# Fitting an antibody to a PqqD family protein

How does an antibody cover a surface that is both oily and charged? This site on a PqqD family protein from Agromyces mixes hydrophobic residues such as Leu29, Val34, Phe67 and Phe72 with the acids Asp32, Asp59, Glu63, Glu64 and Asp75. Burying hydrocarbon is generally favorable, but taking water away from a carboxylate is costly unless a polar partner replaces it.

Target sequence: MRYALAADVGLEASGDAIYLAPLPDGPILALDGVAALIFTEATQGNREHLVDRVVAQVDGPVEEIAFHVDAFVHDLVARGLLVEEAA

Starting antibody variable domains: VH: QVQLVQSGAEVKKPGASVKVSCKASGYNFTNDKINWMRQAPGQGLEWMGWIYLLFGITKYADKFQGRVTFTLDTSISTAYMELSRLRSDDTAVYYCARSQMMTGLFDYWGQGTLVTVSS VL: DVVMTQSPLSLPVTLGQPASISCRSSQSLLASNGNTYLHWYLQKPGQSPQLLIYKVSKRESGVPDRFSGSGSGTDFTLKISRVEAEDVGVYYCMQTVRIPPTFGQGTKLEIK

Co-folded model of the target and the binder:
């Protein structure tokens, strides 16, 4: 299982930020810092180890990281920006 | 320069609600959390919860669940804390403080808002 | 919740003398990434709290080097090598290893 960018969502990387927008005229969501990291890890690896991959790259306690990763990804799915897929 | 400016002191009766504002300036109002703490007179600090600015995702301390609501108005870079069904032991100075998404470090604090609950 | 216990709660000190504040947690503050999330704040009279020391021993920018932090696991210490008048206030330890973050009761440092 992994997350994928939803159909009809544009993605552009510029500098340290990721920009997502529902096409053609949806509002732009800018992700940077840890938010961009979580998005990148969610879409480029299996869901099962997503928290572990984020923990390896950030300075923060595991319980707080796990809570934020879960909440953030679920919010992107709820907004229709990510979908769950079989790996 | 990051600044957090809170609304002025409030006097309330038991049973009422209070809404404290926290206006941010000097940074993008997107990737941070606004935390809310309170400090009763002569007492220590108590964490009430946070709101994640990007999506409005909230976490409330169990003690305040059901009585507190955090909201945002991104158009004016302002976070709000509303506490309902006030009682005398809610008398305290209420603080907002910034932390970055993953860290628990409260690096910038508002000046505090005294809320007095008395009959 | 992680209970943070400070001692002493009141600390009168003579100007120029050292001061030491203890903080003990009800469970280890060592995270699986090897960091220990124990922090110290100072609240000067009439002011908001300000970050002093983070992750046990790291001084925040602008904090004088007379402040130092040490400890591990569940036992931590903040030391001031020579107390100055501007050091008056209430010192809090805080943990961020578990949700909710929790504070110690505070240690009021006063000049006697």
């Amino acid at each position: 299982m992994r997350y994928a960018l939803a159909a009809d969502v544009g993605l552009e990387a510029s500098g340290d930020a990721i920009y997502l927008a529902p096409l053609p005229d949806g509002p732009i969501l800018a992700l940077d810092g840890v938010a961009a990291l979580i998005f990148t890890e969610a879409t480029q690896g299996n869901r099962e180890h997503l928290v572990d991959r984020v923990v390896a790259q950030v300075d923060g306690p595991v319980e707080e990281i796990a809570f934020h990763v879960d909440a953030f990804v679920h919010d992107l799915v709820a907004r229709g920006l990510l979908v769950e897929e079989a790996a | 320069q990051v600044q957090l400016v809170q609304s002025g002191a409030e006097v309330k009766k038991p049973g009422a609600s209070v809404k404290v504002s926290c206006k941010a300036s000097g940074y993008n109002f997107t990737n941070d959390k606004i935390n809310w703490m309170r400090q009763a007179p002569g007492q220590g600090l108590e964490w009430m919860g946070w709101i994640y600015l990007l999506f409005g995702i909230t976490k409330y301390a169990d003690k305040f669940q059901g009585r507190v609501t955090f909201t945002l108005d991104t158009s004016i870079s302002t976070a709000y804390m509303e506490l309902s069904r006030l009682r005398s032991d809610d008398t305290a100075v209420y603080y907002c403080a910034r932390s970055q998404m993953m860290t628990g470090l409260f690096d910038y604090w508002g000046q505090g808002t005294l809320v007095t609950v008395s009959s | 919740d992680v209970v943070m216990t400070q001692s002493p709660l009141s600390l009168p000190v003579t100007l120029g003398q050292p001061a030491s504040i203890s903080c003990r947690s009800s469970q280890s503050l060592l995270a699986s990434n090897g960091n220990t999330y124990l922090h110290w704040y100072l609240q000067k009279p009439g002011q908001s709290p300000q970050l002093l020391i983070y992750k046990v021993s790291k001084r925040e920018s602008g904090v004088p080097d007379r402040f130092s932090g040490s400890g591990s696991g569940t036992d931590f210490t903040l030391k001031i090598s020579r107390v100055e008048a501007e050091d008056v206030g209430v010192y809090y330890c805080m943990q961020t290893v578990r949700i909710p973050p929790t504070f110690g009761q505070g240690t009021k440092l006063e000049i006697k």

Residues marked HC or LC belong to the antibody's heavy or light chain, and unmarked residues to the target. Numbering is sequential along each chain. Structures and outcomes alike are computed rather than measured, with each change judged by how a prediction scores the interface. Every trial is built on, and compared with, the best sequence so far: the working design.

## Trial 1: HC Lys33Asn + HC Phe55Asp + LC Thr96Trp

By the score, this combination ties with the starting design, which stays. HC Asn33 keeps only a hydrogen bond to Glu64, where lysine makes a salt bridge and also contacts His68. HC Asp55 gives up packing against Leu29, Phe72, Asp75 and Arg79 and brings a negative charge near Asp75. LC Trp96 adds packing against Pro61 and Glu64, which may offset those losses, though the effects cannot be separated.

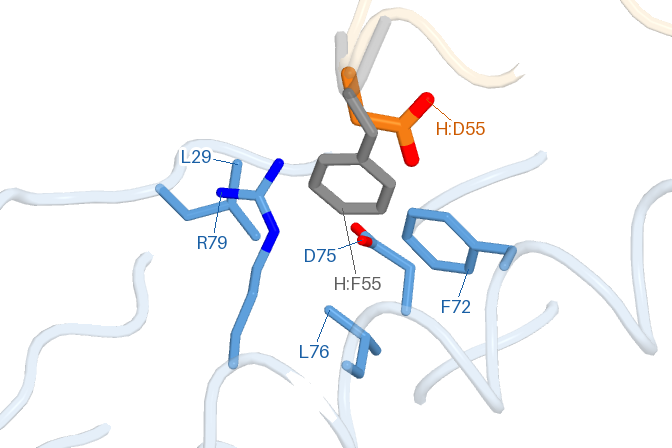
HC Phe55Asp near Leu29, Phe72 and Asp75, with the old side chain gray, the new one orange and target residues blue. The close-ups each come from a single predicted structure, whose polar contacts are dashed; the text follows the consensus of the predictions, so the two can differ.

## Trial 2: LC Asn35Lys

Lysine here is superior by the score and joins the working design. The asparagine's hydrogen bond to Asp59 becomes a salt bridge, plausibly a better match for this acidic loop. Other shifts may contribute: HC Asn31 gains hydrogen bonds to the backbone of Val34 and Ala35, while LC Tyr37 loses its bond to Asp59.

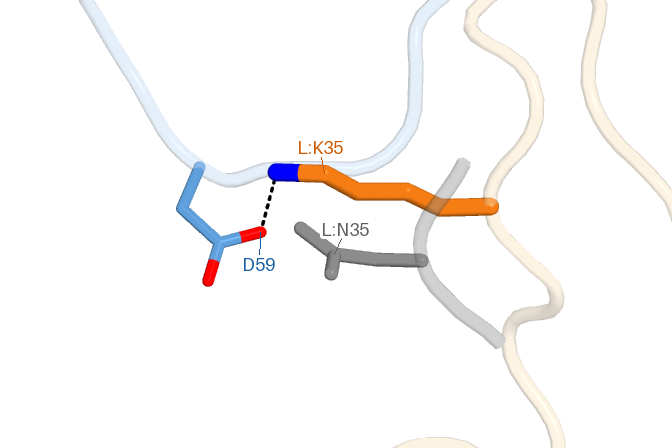
LC Asn35Lys beside Asp59.

## Trial 3: HC Phe55Leu

The score rates this mutation far superior, and it is carried forward. The phenylalanine lies against Leu29, Phe72, Asp75, Leu76 and Arg79. Leucine keeps the first three contacts, and its backbone hydrogen-bonds to Arg79. Nearby, HC Trp50 gains a hydrogen bond to Glu64 and HC Tyr52 meets His68. A smaller side chain that is still hydrophobic may let the whole loop settle more snugly.

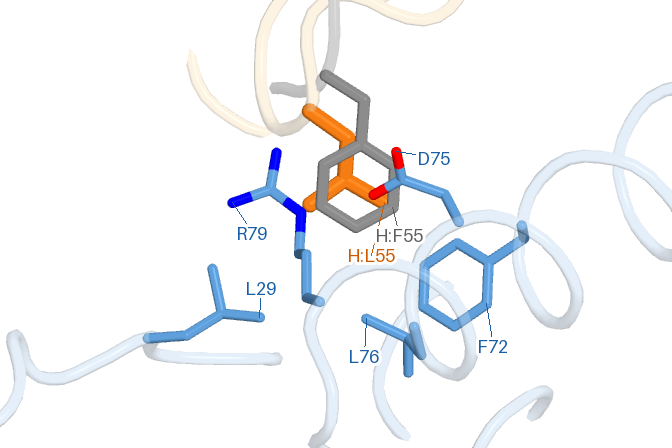
HC Phe55Leu among Leu29, Phe72, Asp75, Leu76 and Arg79.

## Trial 4: LC Thr96Ile

Isoleucine scores about level with threonine, so the working design is unchanged. It rests against Pro61, which threonine only grazes, but that small addition seems to count for little.

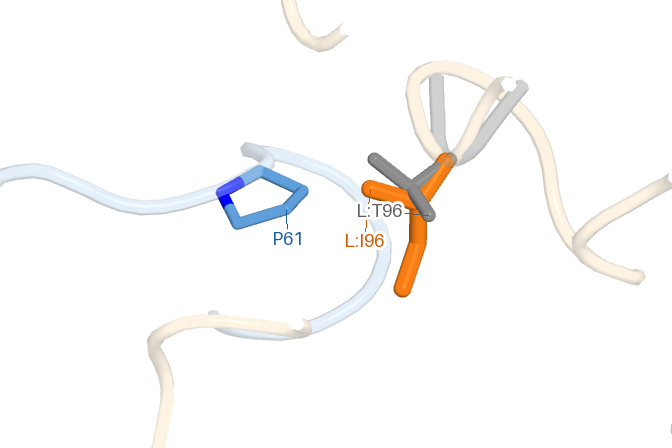
LC Thr96Ile next to Pro61.

## Trial 5: HC Asn31His + HC Tyr52Arg + LC Lys55Met

Together these are far inferior by the score and are dropped. The variant cannot be placed reliably on the target, so only the old contacts offer clues. HC Asn31 hydrogen-bonds to Asp32, HC Tyr52 lies against His68 and Phe72, and LC Lys55 forms a salt bridge with Asp59. Disturbing any of them could be responsible.

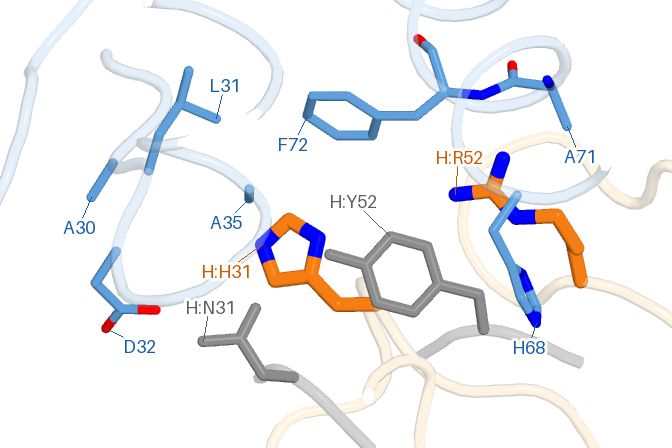
HC Tyr52Arg + HC Asn31His near Asp32, His68 and Phe72.

## Trial 6: HC Asn28Ser + HC Met101Ser + LC Ile99Phe

This set earns a superior score, and all three mutations enter the working design. LC Phe99 keeps isoleucine's contacts with Glu63 and extends across Glu64 and Phe67. HC Ser101 still touches Val34 but gives up methionine's contacts with Ala35 and His68, while HC position 28 has no consistent target contact before or after. The added aromatic packing is an appealing explanation, but it is not tested alone.

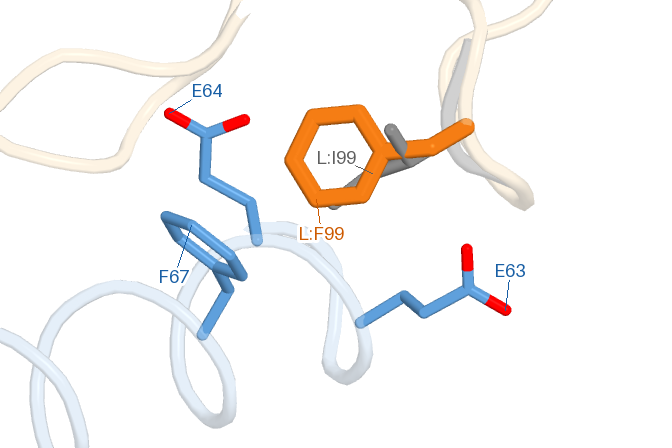
LC Ile99Phe alongside Glu63, Glu64 and Phe67.

## Trial 7: HC Leu55Lys

The lysine variant is far inferior by the score, so leucine stays. Leucine nestles among Leu29, Phe72, Asp75 and Leu76, whereas the variant yields no dependable arrangement of the complex. Even with Asp75 close by, a positive charge is probably costly to bury beside these hydrophobic residues and Arg79.

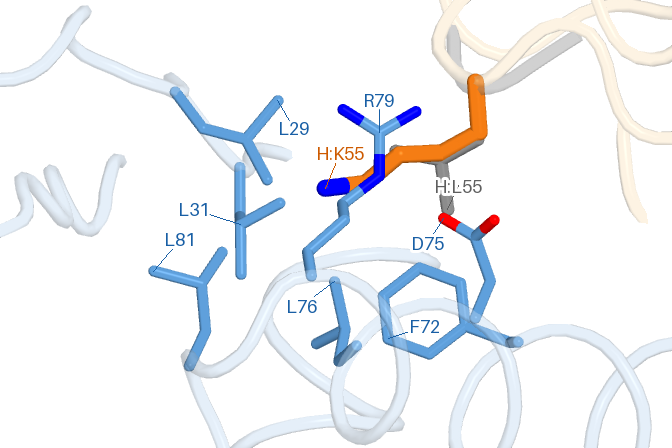
HC Leu55Lys laid onto the working design's pose, near Leu29, Phe72, Asp75 and Arg79.

## Trial 8: HC Met102Leu

The score hardly moves, and methionine is retained. Leucine preserves the packing against Val34, Ile65 and His68 and loses only Val58, suggesting that either hydrophobic shape serves here.

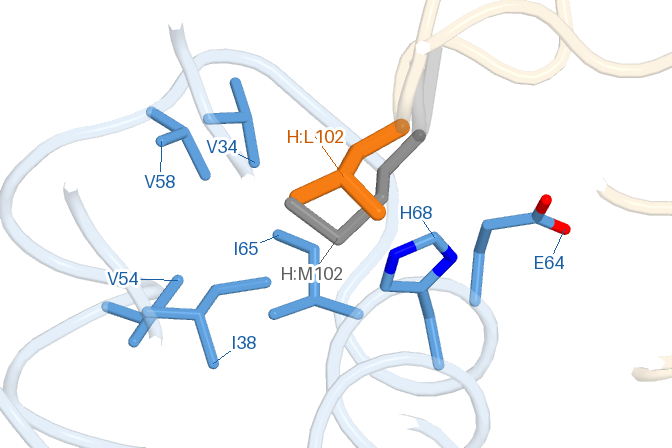
HC Met102Leu among Val34, Val58, Ile65 and His68.

## Trial 9: HC Leu54Asp

Aspartate proves inferior by the score and is set aside. It removes leucine's contact with Leu29 and puts a carboxylate near Asp32. Lost packing and charge repulsion are both likely costs.

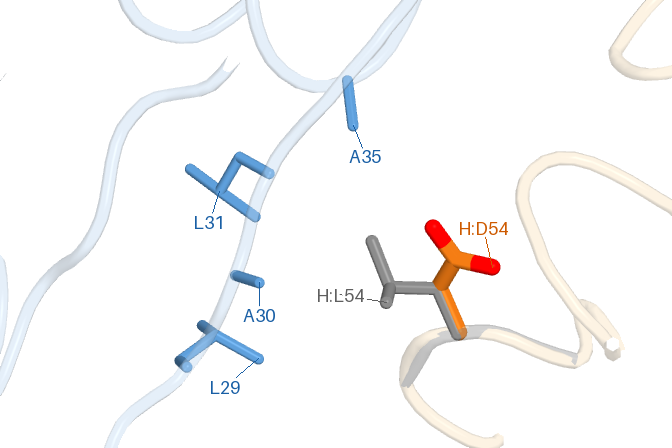
HC Leu54Asp beside Leu29, Ala30 and Leu31.

## Trial 10: HC Asn31Arg + HC Trp50Arg + LC Tyr37Phe

A far inferior score rules this combination out. Its placement is too uncertain to read new contacts from. In the working design, HC Asn31 hydrogen-bonds to Asp32, HC Trp50 bonds to Glu64 while covering Phe67, and LC Tyr37 bonds to the Gly60 backbone. Extra positive charge apparently cannot stand in for this set of specific interactions, even on an acidic surface.

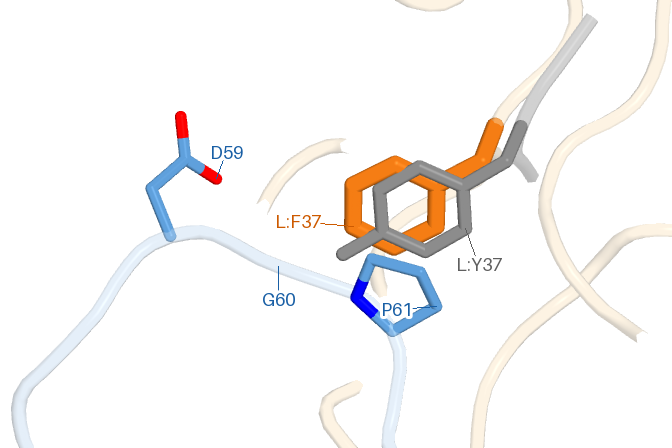
LC Tyr37Phe near Asp59, Gly60 and Pro61.

## Trial 11: HC Tyr52Ile

On its own, this mutation is far inferior by the score, and tyrosine remains. The ring spans His68 and Phe72, while isoleucine reaches only His68. Neighbors adjust, with HC Ile57 meeting Phe72 and HC Leu55 leaving Asp75. A broad, flat side chain seems to matter against these two target rings.

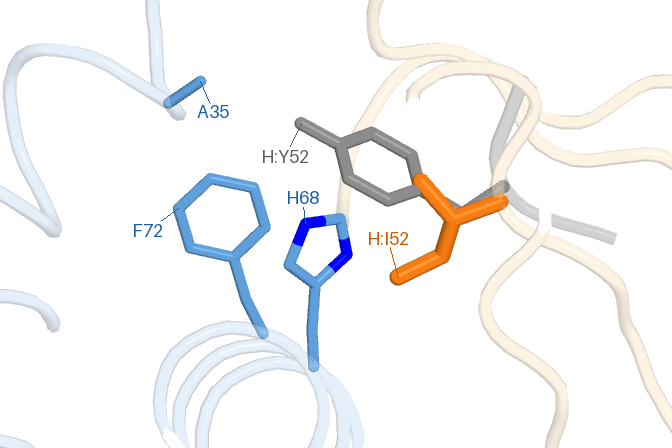
HC Tyr52Ile with Ala35, His68 and Phe72.

## Trial 12: LC Asn33Leu + LC Val97His + LC Phe99Tyr

The trio scores on a par with the working design and is not adopted. LC Leu33 loses asparagine's contacts with Gly60 and Val62, and LC His97, like valine, only brushes Glu63. LC Tyr99 holds Glu63 and Glu64 but not Phe67. Elsewhere, LC Tyr37 regains its hydrogen bond to Asp59 and HC Trp50 loses its bond to Glu64. The contacts do not fully explain why these losses are tolerated.

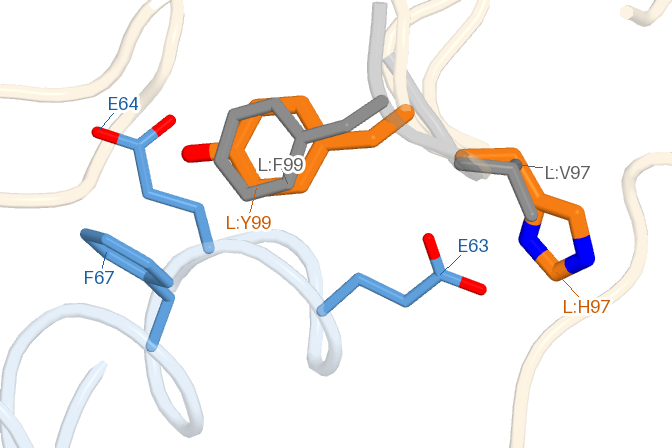
LC Phe99Tyr + LC Val97His near Glu63, Glu64 and Phe67.

## Trial 13: LC Thr96Ile

Repeated on the updated working design, this mutation again leaves the score about even and is not kept. A glancing contact with Pro61 becomes proper packing, and LC Tyr37 bonds to Asp59, without evident benefit.

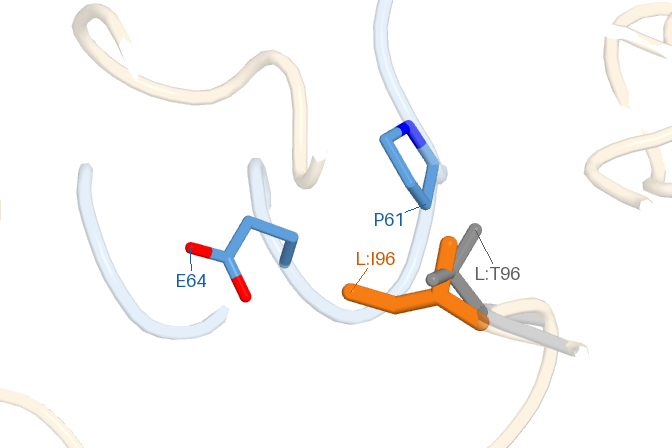
LC Thr96Ile beside Pro61 and Glu64.

## Trial 14: LC Asn33Arg

By the score, arginine is comparable to asparagine, which stays. A hydrogen bond to the Gly60 backbone and packing against Val62 give way to a bond with the Val55 backbone, while LC Tyr37 picks up Asp59. It looks like an even trade.

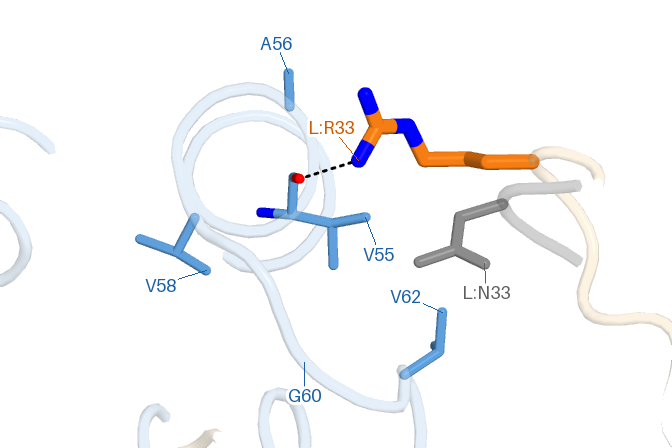
LC Asn33Arg near Val55, Gly60 and Val62.

## Trial 15: HC Leu54Phe + LC Tyr37Ile + LC Arg98Lys

These mutations come out far inferior by the score and are discarded. HC Phe54 reaches beyond Leu29 to Leu31 and Phe72, but may crowd HC Leu55, which loses its Leu29 contact and its bond to Arg79. LC Ile37 lacks tyrosine's hydrogen bond and only skims Gly60 and Pro61, and LC Lys98 largely withdraws from Glu63. No single cause can be assigned.

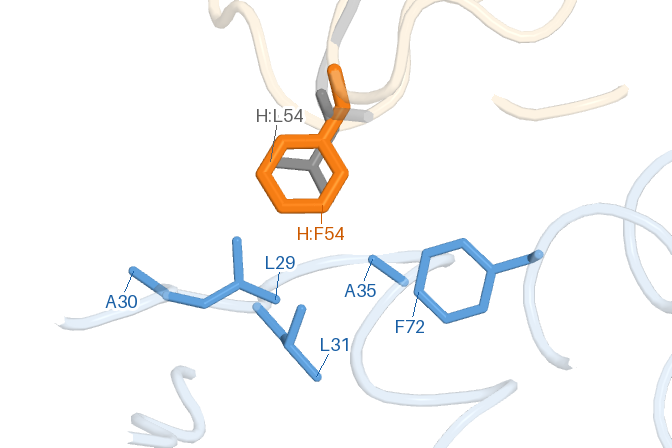
HC Leu54Phe among Leu29, Leu31 and Phe72.

## Trial 16: LC Ser32Arg

The score shows no real difference, and serine is retained. Where serine scarcely reaches Val62, arginine lies against it and forms a salt bridge with Asp52. The contacts alone would suggest a gain, but the cost of dehydrating and ordering a long charged side chain may cancel it.

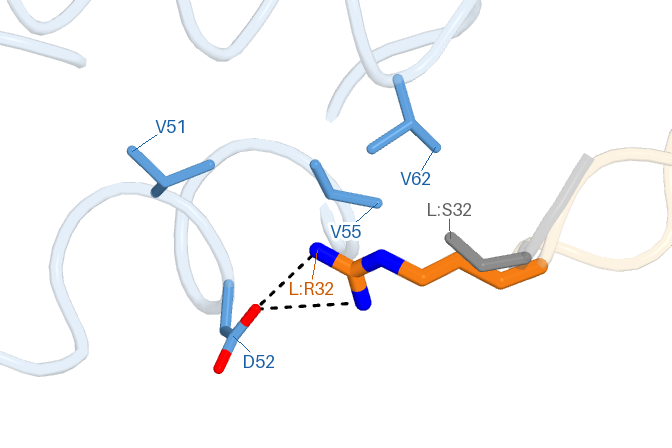
LC Ser32Arg near Asp52 and Val62.

## Trial 17: HC Leu55Met + HC Met102Leu + HC Thr103Glu

This variant is inferior by the score, so the working design stands. HC Met55 gains packing against Arg79 but loses Leu29. HC Glu103 puts a negative charge near Asp59, which threonine hardly contacts. HC Leu102 keeps methionine's partners and is neutral alone in trial 8, so suspicion falls on the other two mutations.

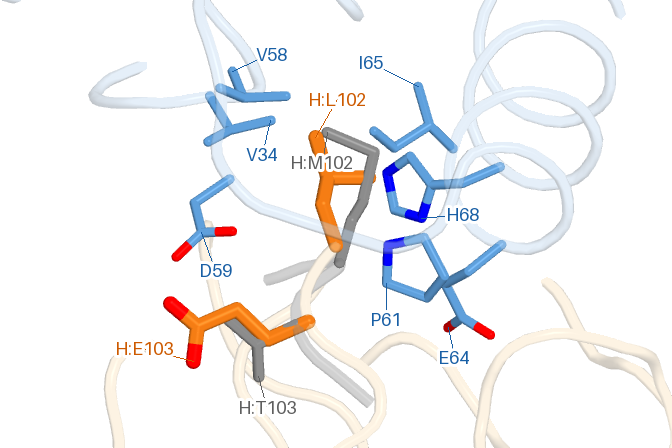
HC Met102Leu + HC Thr103Glu near Val34, Asp59, Ile65 and His68.

## What this target wants from a binder

The best design comes from trial 6 and is far superior to the start by the score, with a confidently predicted interface. It carries HC Asn28Ser + HC Phe55Leu + HC Met101Ser + LC Asn35Lys + LC Ile99Phe.

Final sequence: VH: QVQLVQSGAEVKKPGASVKVSCKASGYSFTNDKINWMRQAPGQGLEWMGWIYLLLGITKYADKFQGRVTFTLDTSISTAYMELSRLRSDDTAVYYCARSQSMTGLFDYWGQGTLVTVSS VL: DVVMTQSPLSLPVTLGQPASISCRSSQSLLASNGKTYLHWYLQKPGQSPQLLIYKVSKRESGVPDRFSGSGSGTDFTLKISRVEAEDVGVYYCMQTVRFPPTFGQGTKLEIK

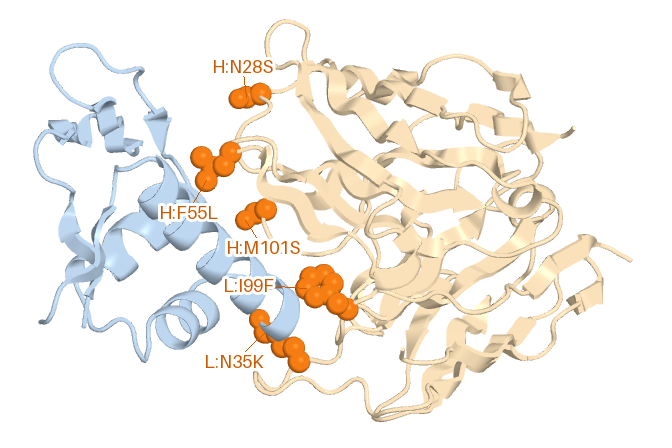
The final complex, with the target pale blue, the antibody pale orange and side chains that differ from the start as orange spheres.

The predictions most clearly favor a closely fitted hydrophobic surface on the second HC binding loop. That means leucine at HC 55 against Leu29, Phe72 and Leu76, tyrosine at HC 52 across His68 and Phe72, and a nonpolar residue such as leucine at HC 54. Methionine or leucine at HC 102 can cover Val34 and Ile65. An aromatic ring at LC 99 also appears suitable, though that evidence comes from combined mutations.

Around this core, the favored design offers polar partners: HC Asn31 for Asp32, HC Lys33 and HC Trp50 for Glu64, LC Lys55 for Asp59 and LC Tyr37 for the Gly60 backbone. None is tested alone, so preserving them is a precaution. Lysine is also favored at LC 35, although its salt bridge does not persist in the final model.

The predictions argue against lysine at HC 55, isoleucine in place of the ring at HC 52, and an acid facing a target acid at HC 54 or possibly HC 103. New contacts from LC 32, LC 33 and LC 96 bring little, so the fit over Leu29, His68 and Phe72 deserves attention first.